The target is a 2Fe-2S ferredoxin-type domain-containing protein from Pseudomonadota, with the sequence: MPRIKFVEHDGTVHEVDVDSGSSLMKAAIDNLVPGIDADCGGECSCATCHVVLTDDWFKRLGSPVDREEEMLDMNPERRDTSRLSCQIRISEELEGIEVLLPEFQF

The starting binder is a nanobody: EVQLVESGGGQVETGGSLRLSCQASGSIDSIRFVAWFRQRPGKEREFVATIYIATGTTTYGSSVKGRFTISRDNAKSTVYLQMNSLKPEDTAVYYCYAAQPGSNSWGQGTQVTVSS

Computed backbone of the complex, before any changes:
Amino acid sequence: MPRIKFVEHDGTVHEVDVDSGSSLMKAAIDNLVPGIDADCGGECSCATCHVVLTDDWFKRLGSPVDREEEMLDMNPERRDTSRLSCQIRISEELEGIEVLLPEFQF
Amino acid sequence: EVQLVESGGGQVETGGSLRLSCQASGSIDSIRFVAWFRQRPGKEREFVATIYIATGTTTYGSSVKGRFTISRDNAKSTVYLQMNSLKPEDTAVYYCYAAQPGSNSWGQGTQVTVSS
Repeated sequence: MPRIKFVEHDGTVHEVDVDSGSSLMKAAIDNLVPGIDADCGGECSCATCHVVLTDDWFKRLGSPVDREEEMLDMNPERRDTSRLSCQIRISEELEGIEVLLPEFQF
Repeated sequence: EVQLVESGGGQVETGGSLRLSCQASGSIDSIRFVAWFRQRPGKEREFVATIYIATGTTTYGSSVKGRFTISRDNAKSTVYLQMNSLKPEDTAVYYCYAAQPGSNSWGQGTQVTVSS
């Protein structure tokens, strides 16, 4: 079970152990991590599951493409390492990932 | 393409009020939300308020909550920011922002100056 580290805007840390196969967004919601709204239920039709990754993890996971890129373009606080957490599938390779939760979702 | 025109900025004394307007034109039918941001002297642009067009749901930055109100008039394609109890730290250029999937636009900004 990979360990995921969610970090709220104020620095509050939530470390959760989650099974592979679900999305990063679902892991946050199921573990009551605040800061992800998930209005669209994970189908990338909204942008309220915005997260910011470290440079290392962004490089490993790759840039957003197609629909994810289109939805991220709506976010006025998009950062260089922004992703939509509904598009990140949990695997053992995510062990120790640090996921920053922005103060506002858009 | 969406075009945004802000108006209503100006100079006001501490404790005063102003109402900013953001009028949208162009391909506006798919706009998901409109937001206000501001840039204070020497600071980065910061979030002020958002309104989601379909639901009317609003969100505010902590420094303006309770003093500012965002609203909309769909018939005029206009979003307002009512700013009450203004303080010198509210002095900034205020920018309107509109977004829809695959497209976003910023206005050119309107200056608000709050004197002591």

Residues are numbered sequentially along each chain, not by an antibody scheme. All structures, and all gains, losses and ties, are computational estimates rather than measurements.

The site combines a helical stretch of the target, bearing Glu70, Met71, Asp73 and Met74, with loops that include Ser45, Pro76, Phe104 and Phe106. The binder's CDR3 hydrogen-bonds along the helical stretch, while its aromatic residues Phe33, Phe37, Phe47, Tyr52 and Trp106 cover the target's Pro76 and the two phenylalanines. Each candidate mutates the current lead, initially the starting binder, and is compared with it.

## Candidate 1: CDR2 and CDR3

With leucine in place of Tyr52, lysine in place of Gln100, asparagine in place of Gly102 and arginine in place of Asn104, the binder is expected to bind much less tightly. In the lead, Tyr52 rests on the target's Phe106, Gln100 grazes its Met74, and Gly102 and Asn104 hydrogen-bond to the backbone of its Glu70 and Asp73. The mutant cannot be placed reliably, and no single mutation can be blamed.

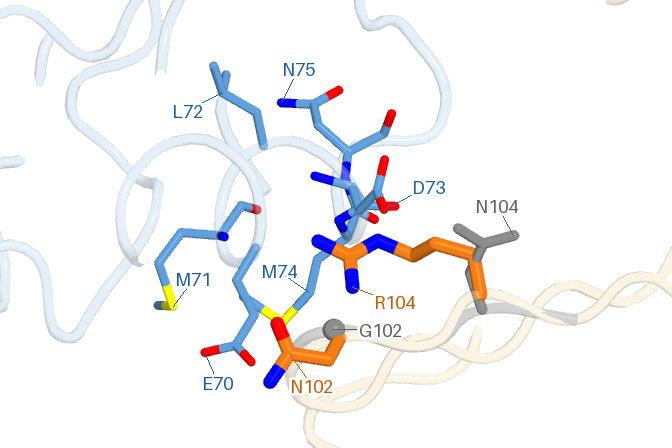
Arginine in place of Asn104 and asparagine in place of Gly102, overlaid on the lead's pose near target residues Glu70 to Asn75, with old side chains gray, new ones orange and the target blue. Here and below, any dashes link polar atoms that lie close in one sampled model; the text goes by what most predictions agree on, which may be fewer bonds.

## Candidate 2: position 102

Leucine in place of Gly102 is predicted to fall far short of the current lead. The glycine forms a backbone-to-backbone hydrogen bond with the target's Glu70, whereas the mutant has no dependable pose. Such a close approach may require glycine's small size or conformational freedom.

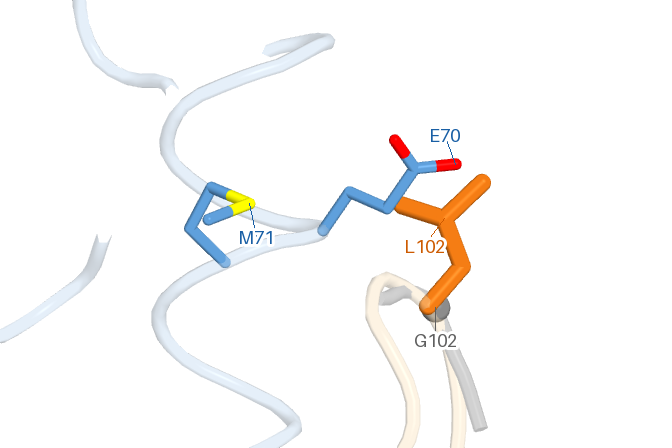
Leucine in place of Gly102, overlaid on the lead's pose beside target Glu70 and Met71.

## Candidate 3: position 101

For lysine in place of Pro101, the computed effect on binding is strongly unfavorable. The proline lies against the target's Met71 and Met74, and with lysine no clear complex emerges. A flexible, charged chain probably suits these methionines poorly and leaves CDR3 less rigid.

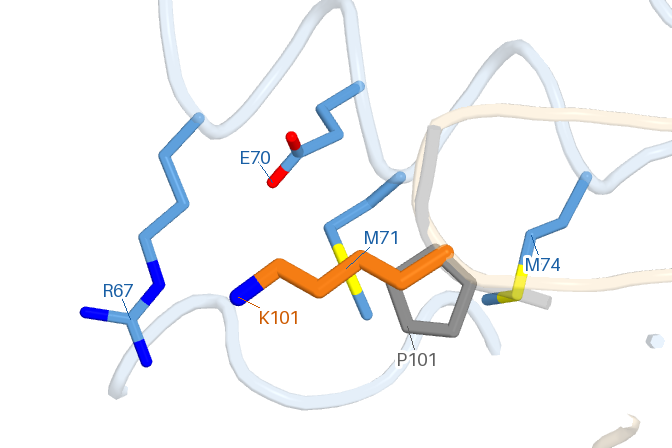
Lysine in place of Pro101, overlaid on the lead's pose near target Arg67, Glu70, Met71 and Met74.

## Candidate 4: position 59

Given valine in place of Thr59, the model expects greatly diminished binding. This CDR2 threonine only brushes the target's Phe104, yet exchanging its hydroxyl for a methyl leaves the pose uncertain. The contacts do not explain so large an effect.

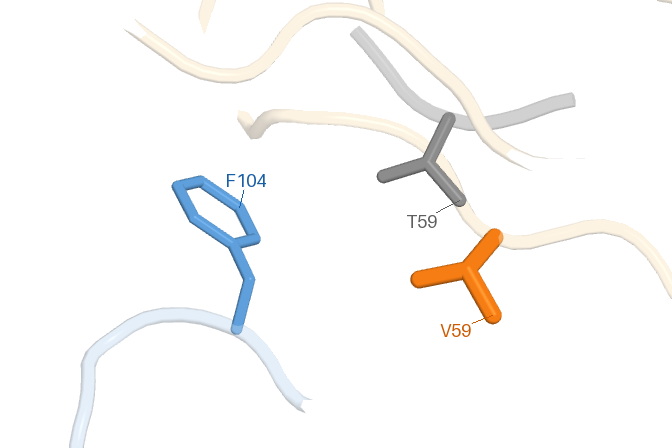
Valine in place of Thr59, with target Phe104.

## Candidate 5: position 97

The mutant with valine in place of Tyr97 looks, in prediction, like a large step backward. This CDR3 tyrosine hydrogen-bonds to the backbone of the target's Met74 and lies against its Pro76. Valine has neither the reach nor the hydroxyl, which may be why no convincing pose is found.

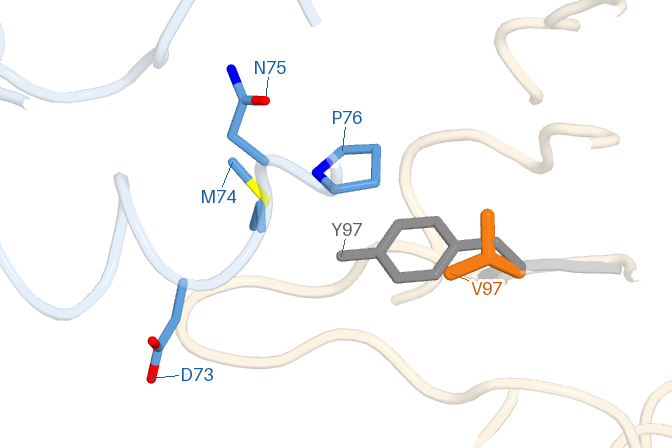
Valine in place of Tyr97, overlaid on the lead's pose near target Met74 and Pro76.

## Candidate 6: all three CDRs

With leucine in place of both Phe33 and Tyr52, valine in place of Thr50 and threonine in place of Gly102, predicted binding is much weaker. Phe33 normally spans the target's Met74, Pro76 and Phe106, the last also met by the binder's Tyr52 and, marginally, Thr50. The unresolved pose could reflect the loss of aromatic surface, of the glycine, or both.

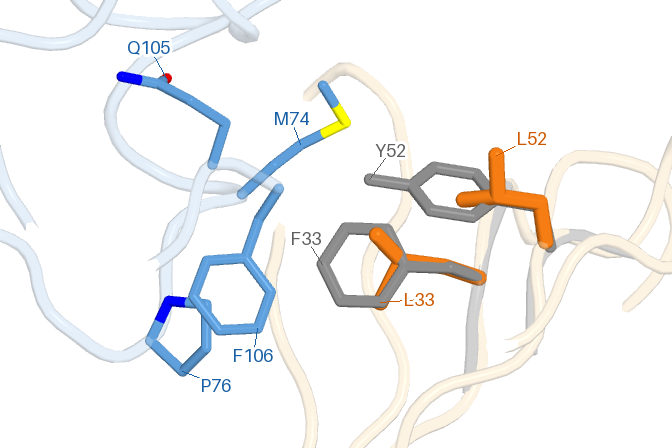
Leucine in place of Phe33 and Tyr52, overlaid on the lead's pose near target Met74, Pro76 and Phe106.

## Candidate 7: positions 97 and 104

Arginine in place of Tyr97 and glutamine in place of Asn104 are together predicted to underperform the lead badly. Both original residues bond to the target's backbone, at Met74 and Asp73 respectively. The replacements can also donate hydrogen bonds, but the complex is poorly defined, perhaps because their geometry differs.

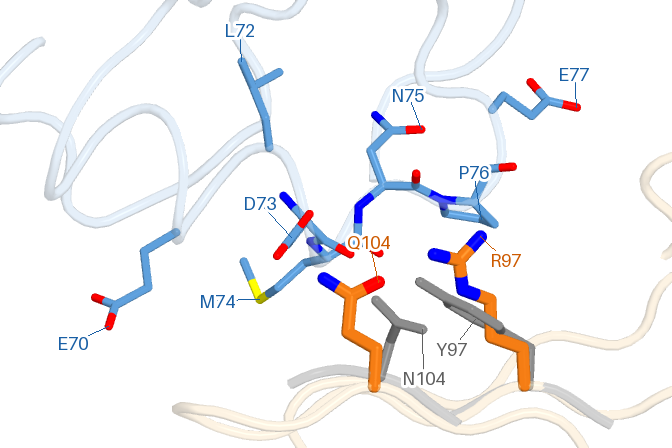
Arginine in place of Tyr97 and glutamine in place of Asn104, overlaid on the lead's pose near target Asp73, Met74 and Pro76.

## Candidate 8: positions 97 and 102

For lysine in place of Tyr97 and leucine in place of Gly102, the computed verdict is heavily unfavorable. The mutations alter the residues that bond to the target's Met74 and Glu70, and no trustworthy pose results. The leucine is already damaging alone, so little can be concluded about the lysine.

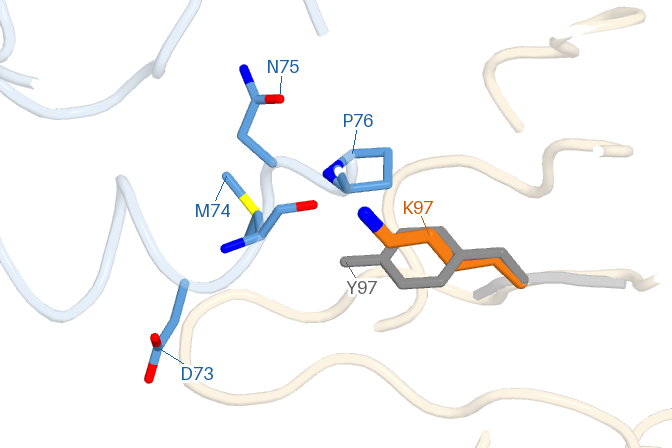
Lysine in place of Tyr97, overlaid on the lead's pose near target Met74 and Pro76.

## Candidate 9: positions 33 and 100

Given tyrosine in place of both Phe33 and Gln100, binding is expected to drop sharply. The first adds a hydroxyl against the target's nonpolar Met74, Pro76 and Phe106, and the second adds bulk where Gln100 only skims that methionine. Either could account for the uncertain placement.

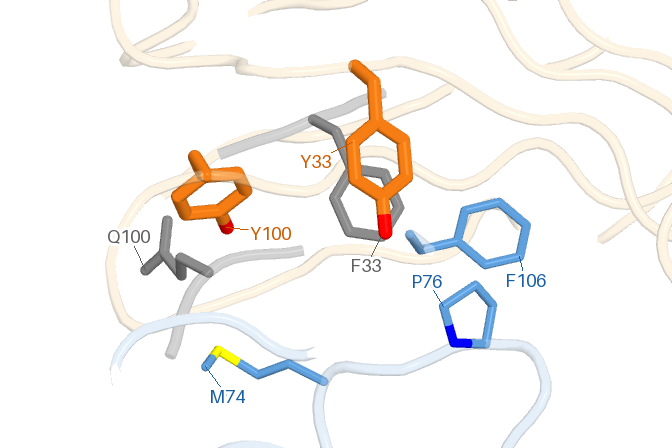
Tyrosine in place of Phe33 and Gln100, with target Met74, Pro76 and Phe106.

## Candidate 10: position 32

Phenylalanine in place of Arg32 looks like a step backward in the model. This CDR1 arginine hydrogen-bonds to the backbone of the target's Ser45 and touches its Cys46 and Met74. Phenylalanine, which cannot donate that bond, keeps only the methionine contact, and the binder's Pro101 loses its own contact there.

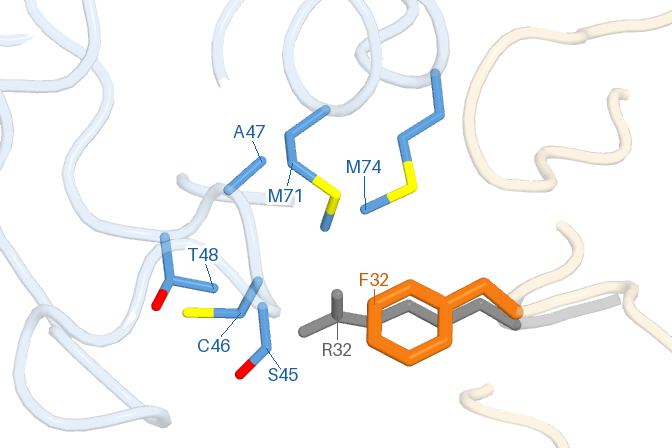
Phenylalanine in place of Arg32, with target Ser45, Cys46 and Met74.

## Candidate 11: positions 52 and 57

With phenylalanine in place of Tyr52 and lysine in place of Thr57, the binder is expected to bind more tightly. Phe52 preserves the ring contact with the target's Phe106. Thr57 had no stable partner, whereas Lys57 forms a salt bridge with the target's Asp37. This charge pair is the likelier source of the gain, although the mutations are not separated. Both are carried forward in the new lead.

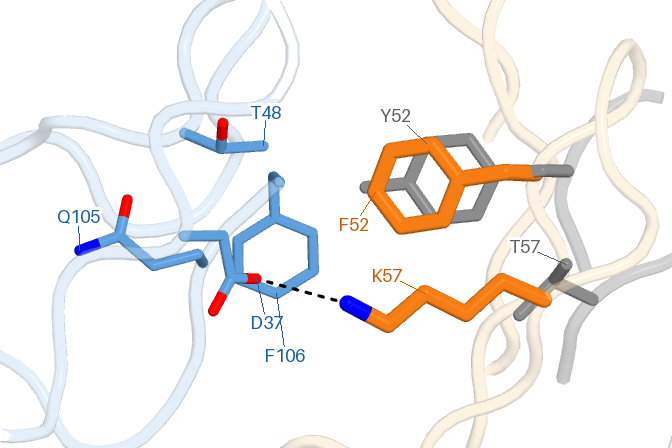
Phenylalanine in place of Tyr52 and lysine in place of Thr57, with target Asp37, Thr48 and Phe106.

## Candidate 12: positions 33, 52, 57 and 100

Tyrosine in place of Phe33, leucine in place of Phe52, threonine in place of Lys57 and glutamate in place of Gln100 are predicted to trail the lead by a wide margin. The set alters two rings lying on the target's Phe106, removes the partner of its Asp37 and brings negative charge toward an acidic surface. Without a credible pose, these effects cannot be disentangled.

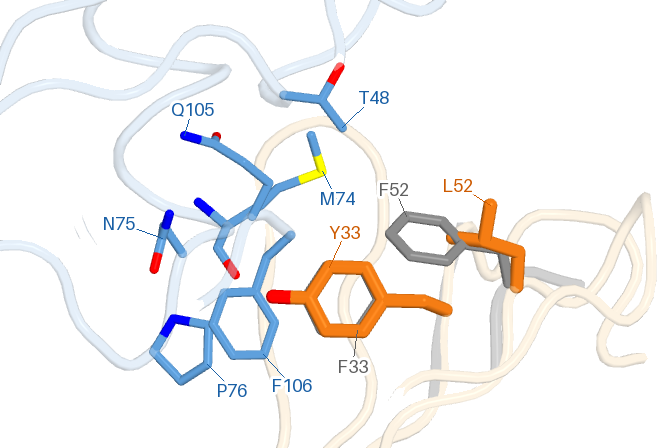
Tyrosine in place of Phe33 and leucine in place of Phe52, overlaid on the lead's pose near target Pro76 and Phe106.

## Candidate 13: CDR1 and CDR3

For tryptophan in place of Phe33, valine in place of Ala99, tyrosine in place of Pro101 and glutamine in place of Asn104, the prediction is strongly unfavorable. Every side chain grows, including Ala99 and Pro101, which sit on the target's Met74. Crowding is a plausible reason that the binder finds no settled position.

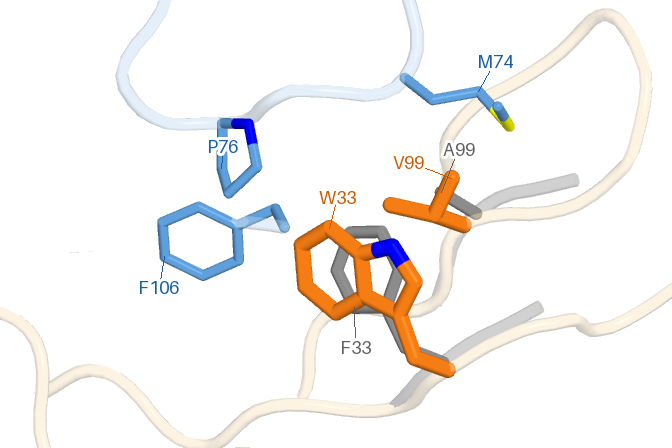
Tryptophan in place of Phe33 and valine in place of Ala99, overlaid on the lead's pose near target Met74, Pro76 and Phe106.

## Candidate 14: position 104

Given lysine in place of Asn104, the model expects improved binding. Asparagine bonds only to the backbone of the target's Asp73. Lysine keeps that bond, lies against the aspartate and forms a salt bridge with it. Engaging the acidic side chain as well probably explains the gain, and Lys104 joins the lead.

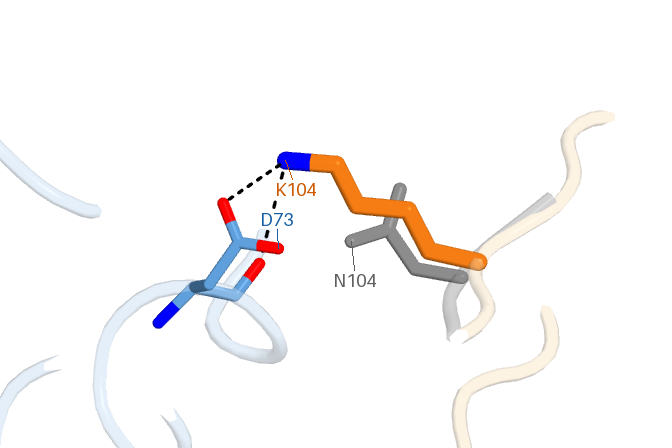
Lysine in place of Asn104, with target Asp73.

## Candidate 15: position 32

On this lead, phenylalanine in place of Arg32 looks like a large predicted setback. Here the arginine touches the target's Met74 and bonds to the backbone of its Phe106. Phenylalanine meets the target's Met71 and Met74 but forfeits the bond, while the binder's Phe37 and Pro101 lose contact with target Glu77 and Met74, respectively. The added nonpolar contact apparently does not compensate.

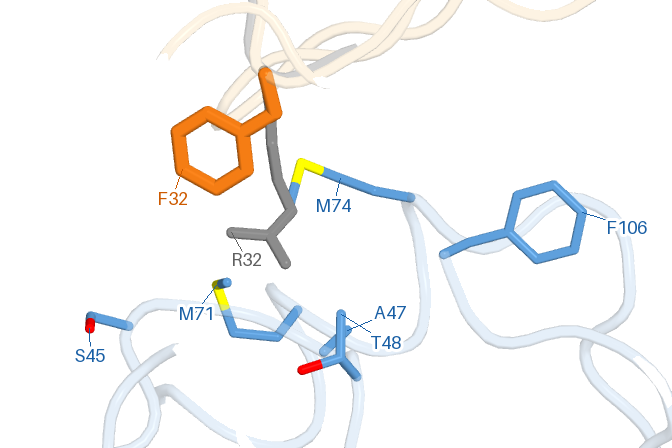
Phenylalanine in place of Arg32, with target Met71, Met74 and Phe106.

## Candidate 16: positions 32, 97, 101 and 104

With lysine in place of Arg32, asparagine in place of Tyr97, phenylalanine in place of Pro101 and serine in place of Lys104, far weaker binding is expected. The original residues bond to or cover the target's Asp73, Met74 and Phe106, and serine cannot sustain the salt bridge. The pose is indeterminate, leaving each mutation's share unknown.

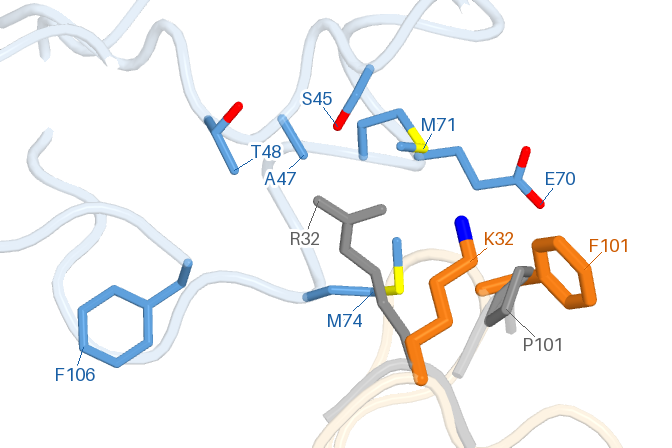
Lysine in place of Arg32 and phenylalanine in place of Pro101, overlaid on the lead's pose near target Glu70, Met74 and Phe106.

## Candidate 17: positions 29, 55, 58 and 104

Serine in place of both Asp29 and Thr55, leucine in place of Thr58 and histidine in place of Lys104 are predicted to outperform the lead. The first three positions make no lasting target contact before or after. Histidine retains the backbone bond to the target's Asp73 and exchanges the salt bridge for a hydrogen bond to its side chain. The binder's Phe33 and Pro101 gain contacts with target Met74 and Met71, respectively, although Arg32 now approaches the like-charged target Arg67. Better seating on the methionines may contribute, but no mutation is isolated. All four are carried forward.

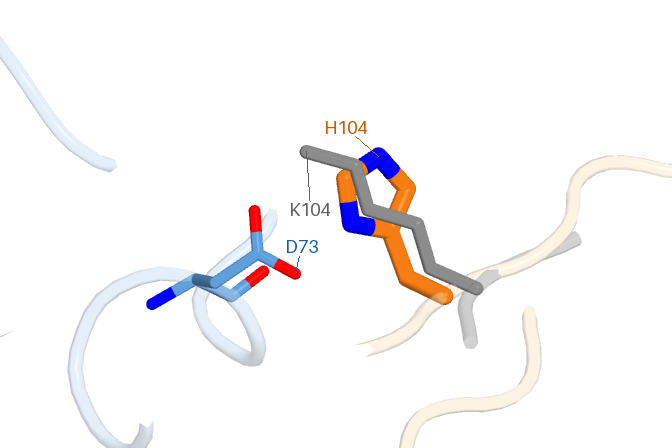
Histidine in place of Lys104, with target Asp73.

## Candidate 18: positions 32, 100, 103 and 104

For phenylalanine in place of Arg32, arginine in place of Gln100, leucine in place of Ser103 and lysine in place of His104, the computed effect is about neutral. Positions 32, 102 and 103 lose their hydrogen bonds to the target's Ser45, Glu70 and Asp73, Phe33 leaves its Met74, and position 100 remains peripheral. These losses may be offset by the restored salt bridge to target Asp73 and the removal of positive charge near target Arg67. The lead is retained.

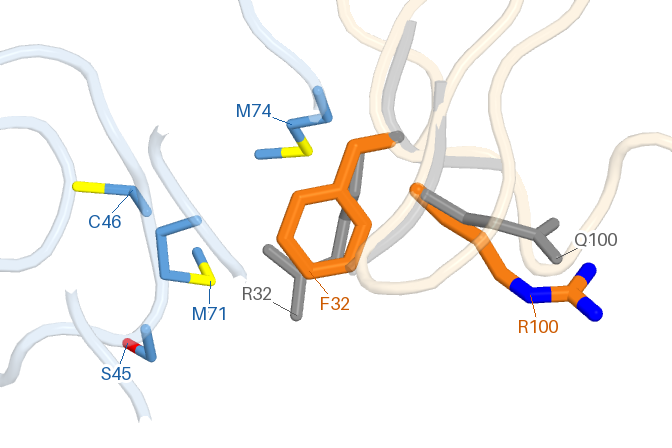
Phenylalanine in place of Arg32 and arginine in place of Gln100, with target Ser45, Cys46, Met71 and Met74.

## Candidate 19: positions 100 and 103

Given arginine in place of Gln100 and leucine in place of Ser103, the model expects diminished binding. Arginine, like glutamine, only grazes the target's Met74, and leucine loses serine's backbone bond to its Asp73. The binder's Phe33 and Phe52 also leave target Met74 and Thr48. Although His104 rests more closely on the aspartate and Arg32 no longer nears target Arg67, this seems insufficient. Comparison with candidate 18 suggests that Phe32 and Lys104 jointly compensate in that setting.

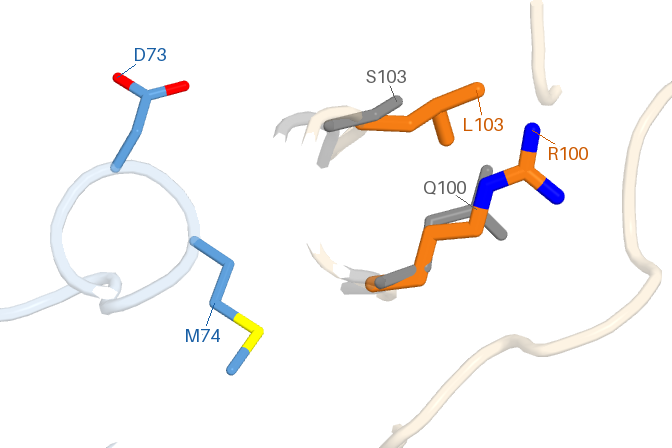
Arginine in place of Gln100 and leucine in place of Ser103, with target Asp73 and Met74.

## What the predictions favor

The best design overall is candidate 17, predicted to bind far better than the starting nanobody, with a confidently modelled interface: EVQLVESGGGQVETGGSLRLSCQASGSISSIRFVAWFRQRPGKEREFVATIFIASGKLTYGSSVKGRFTISRDNAKSTVYLQMNSLKPEDTAVYYCYAAQPGSHSWGQGTQVTVSS

It differs from the start at Ser29, Phe52, Ser55, Lys57, Leu58 and His104.

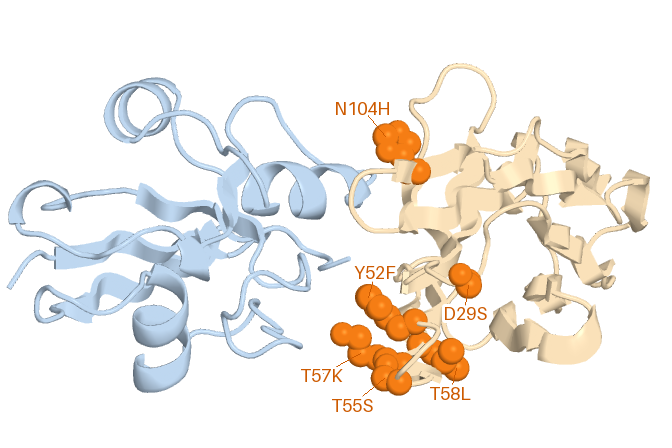
The final complex, with the target pale blue, the binder pale orange and side chains that differ from the start as orange spheres.

The predictions favor keeping the binder's nonpolar core: Phe33, Phe37, Phe47, Phe52 and Trp106 over the target's Pro76, Phe104 and Phe106, and compact Ala99 and Pro101 on its methionines. Single mutations argue for retaining Thr59, Tyr97, Pro101 and Gly102. Arg32 is also preferred, probably as a hydrogen-bond donor, though its value depends on the surrounding sequence.

The gains accompany better pairing with the target's aspartates. Lysine at binder position 57 reaches target Asp37 and, in the final model, Asp39, while lysine or histidine at position 104 engages both backbone and side chain of target Asp73. Positive charge is not helpful everywhere, as lysine at position 101 indicates. The predictions disfavor added bulk where CDR3 meets the target's helical stretch and the loss of backbone hydrogen bonds along it. Changes to Phe33 and leucine at position 52 also appear best avoided, although that evidence comes only from combined mutations.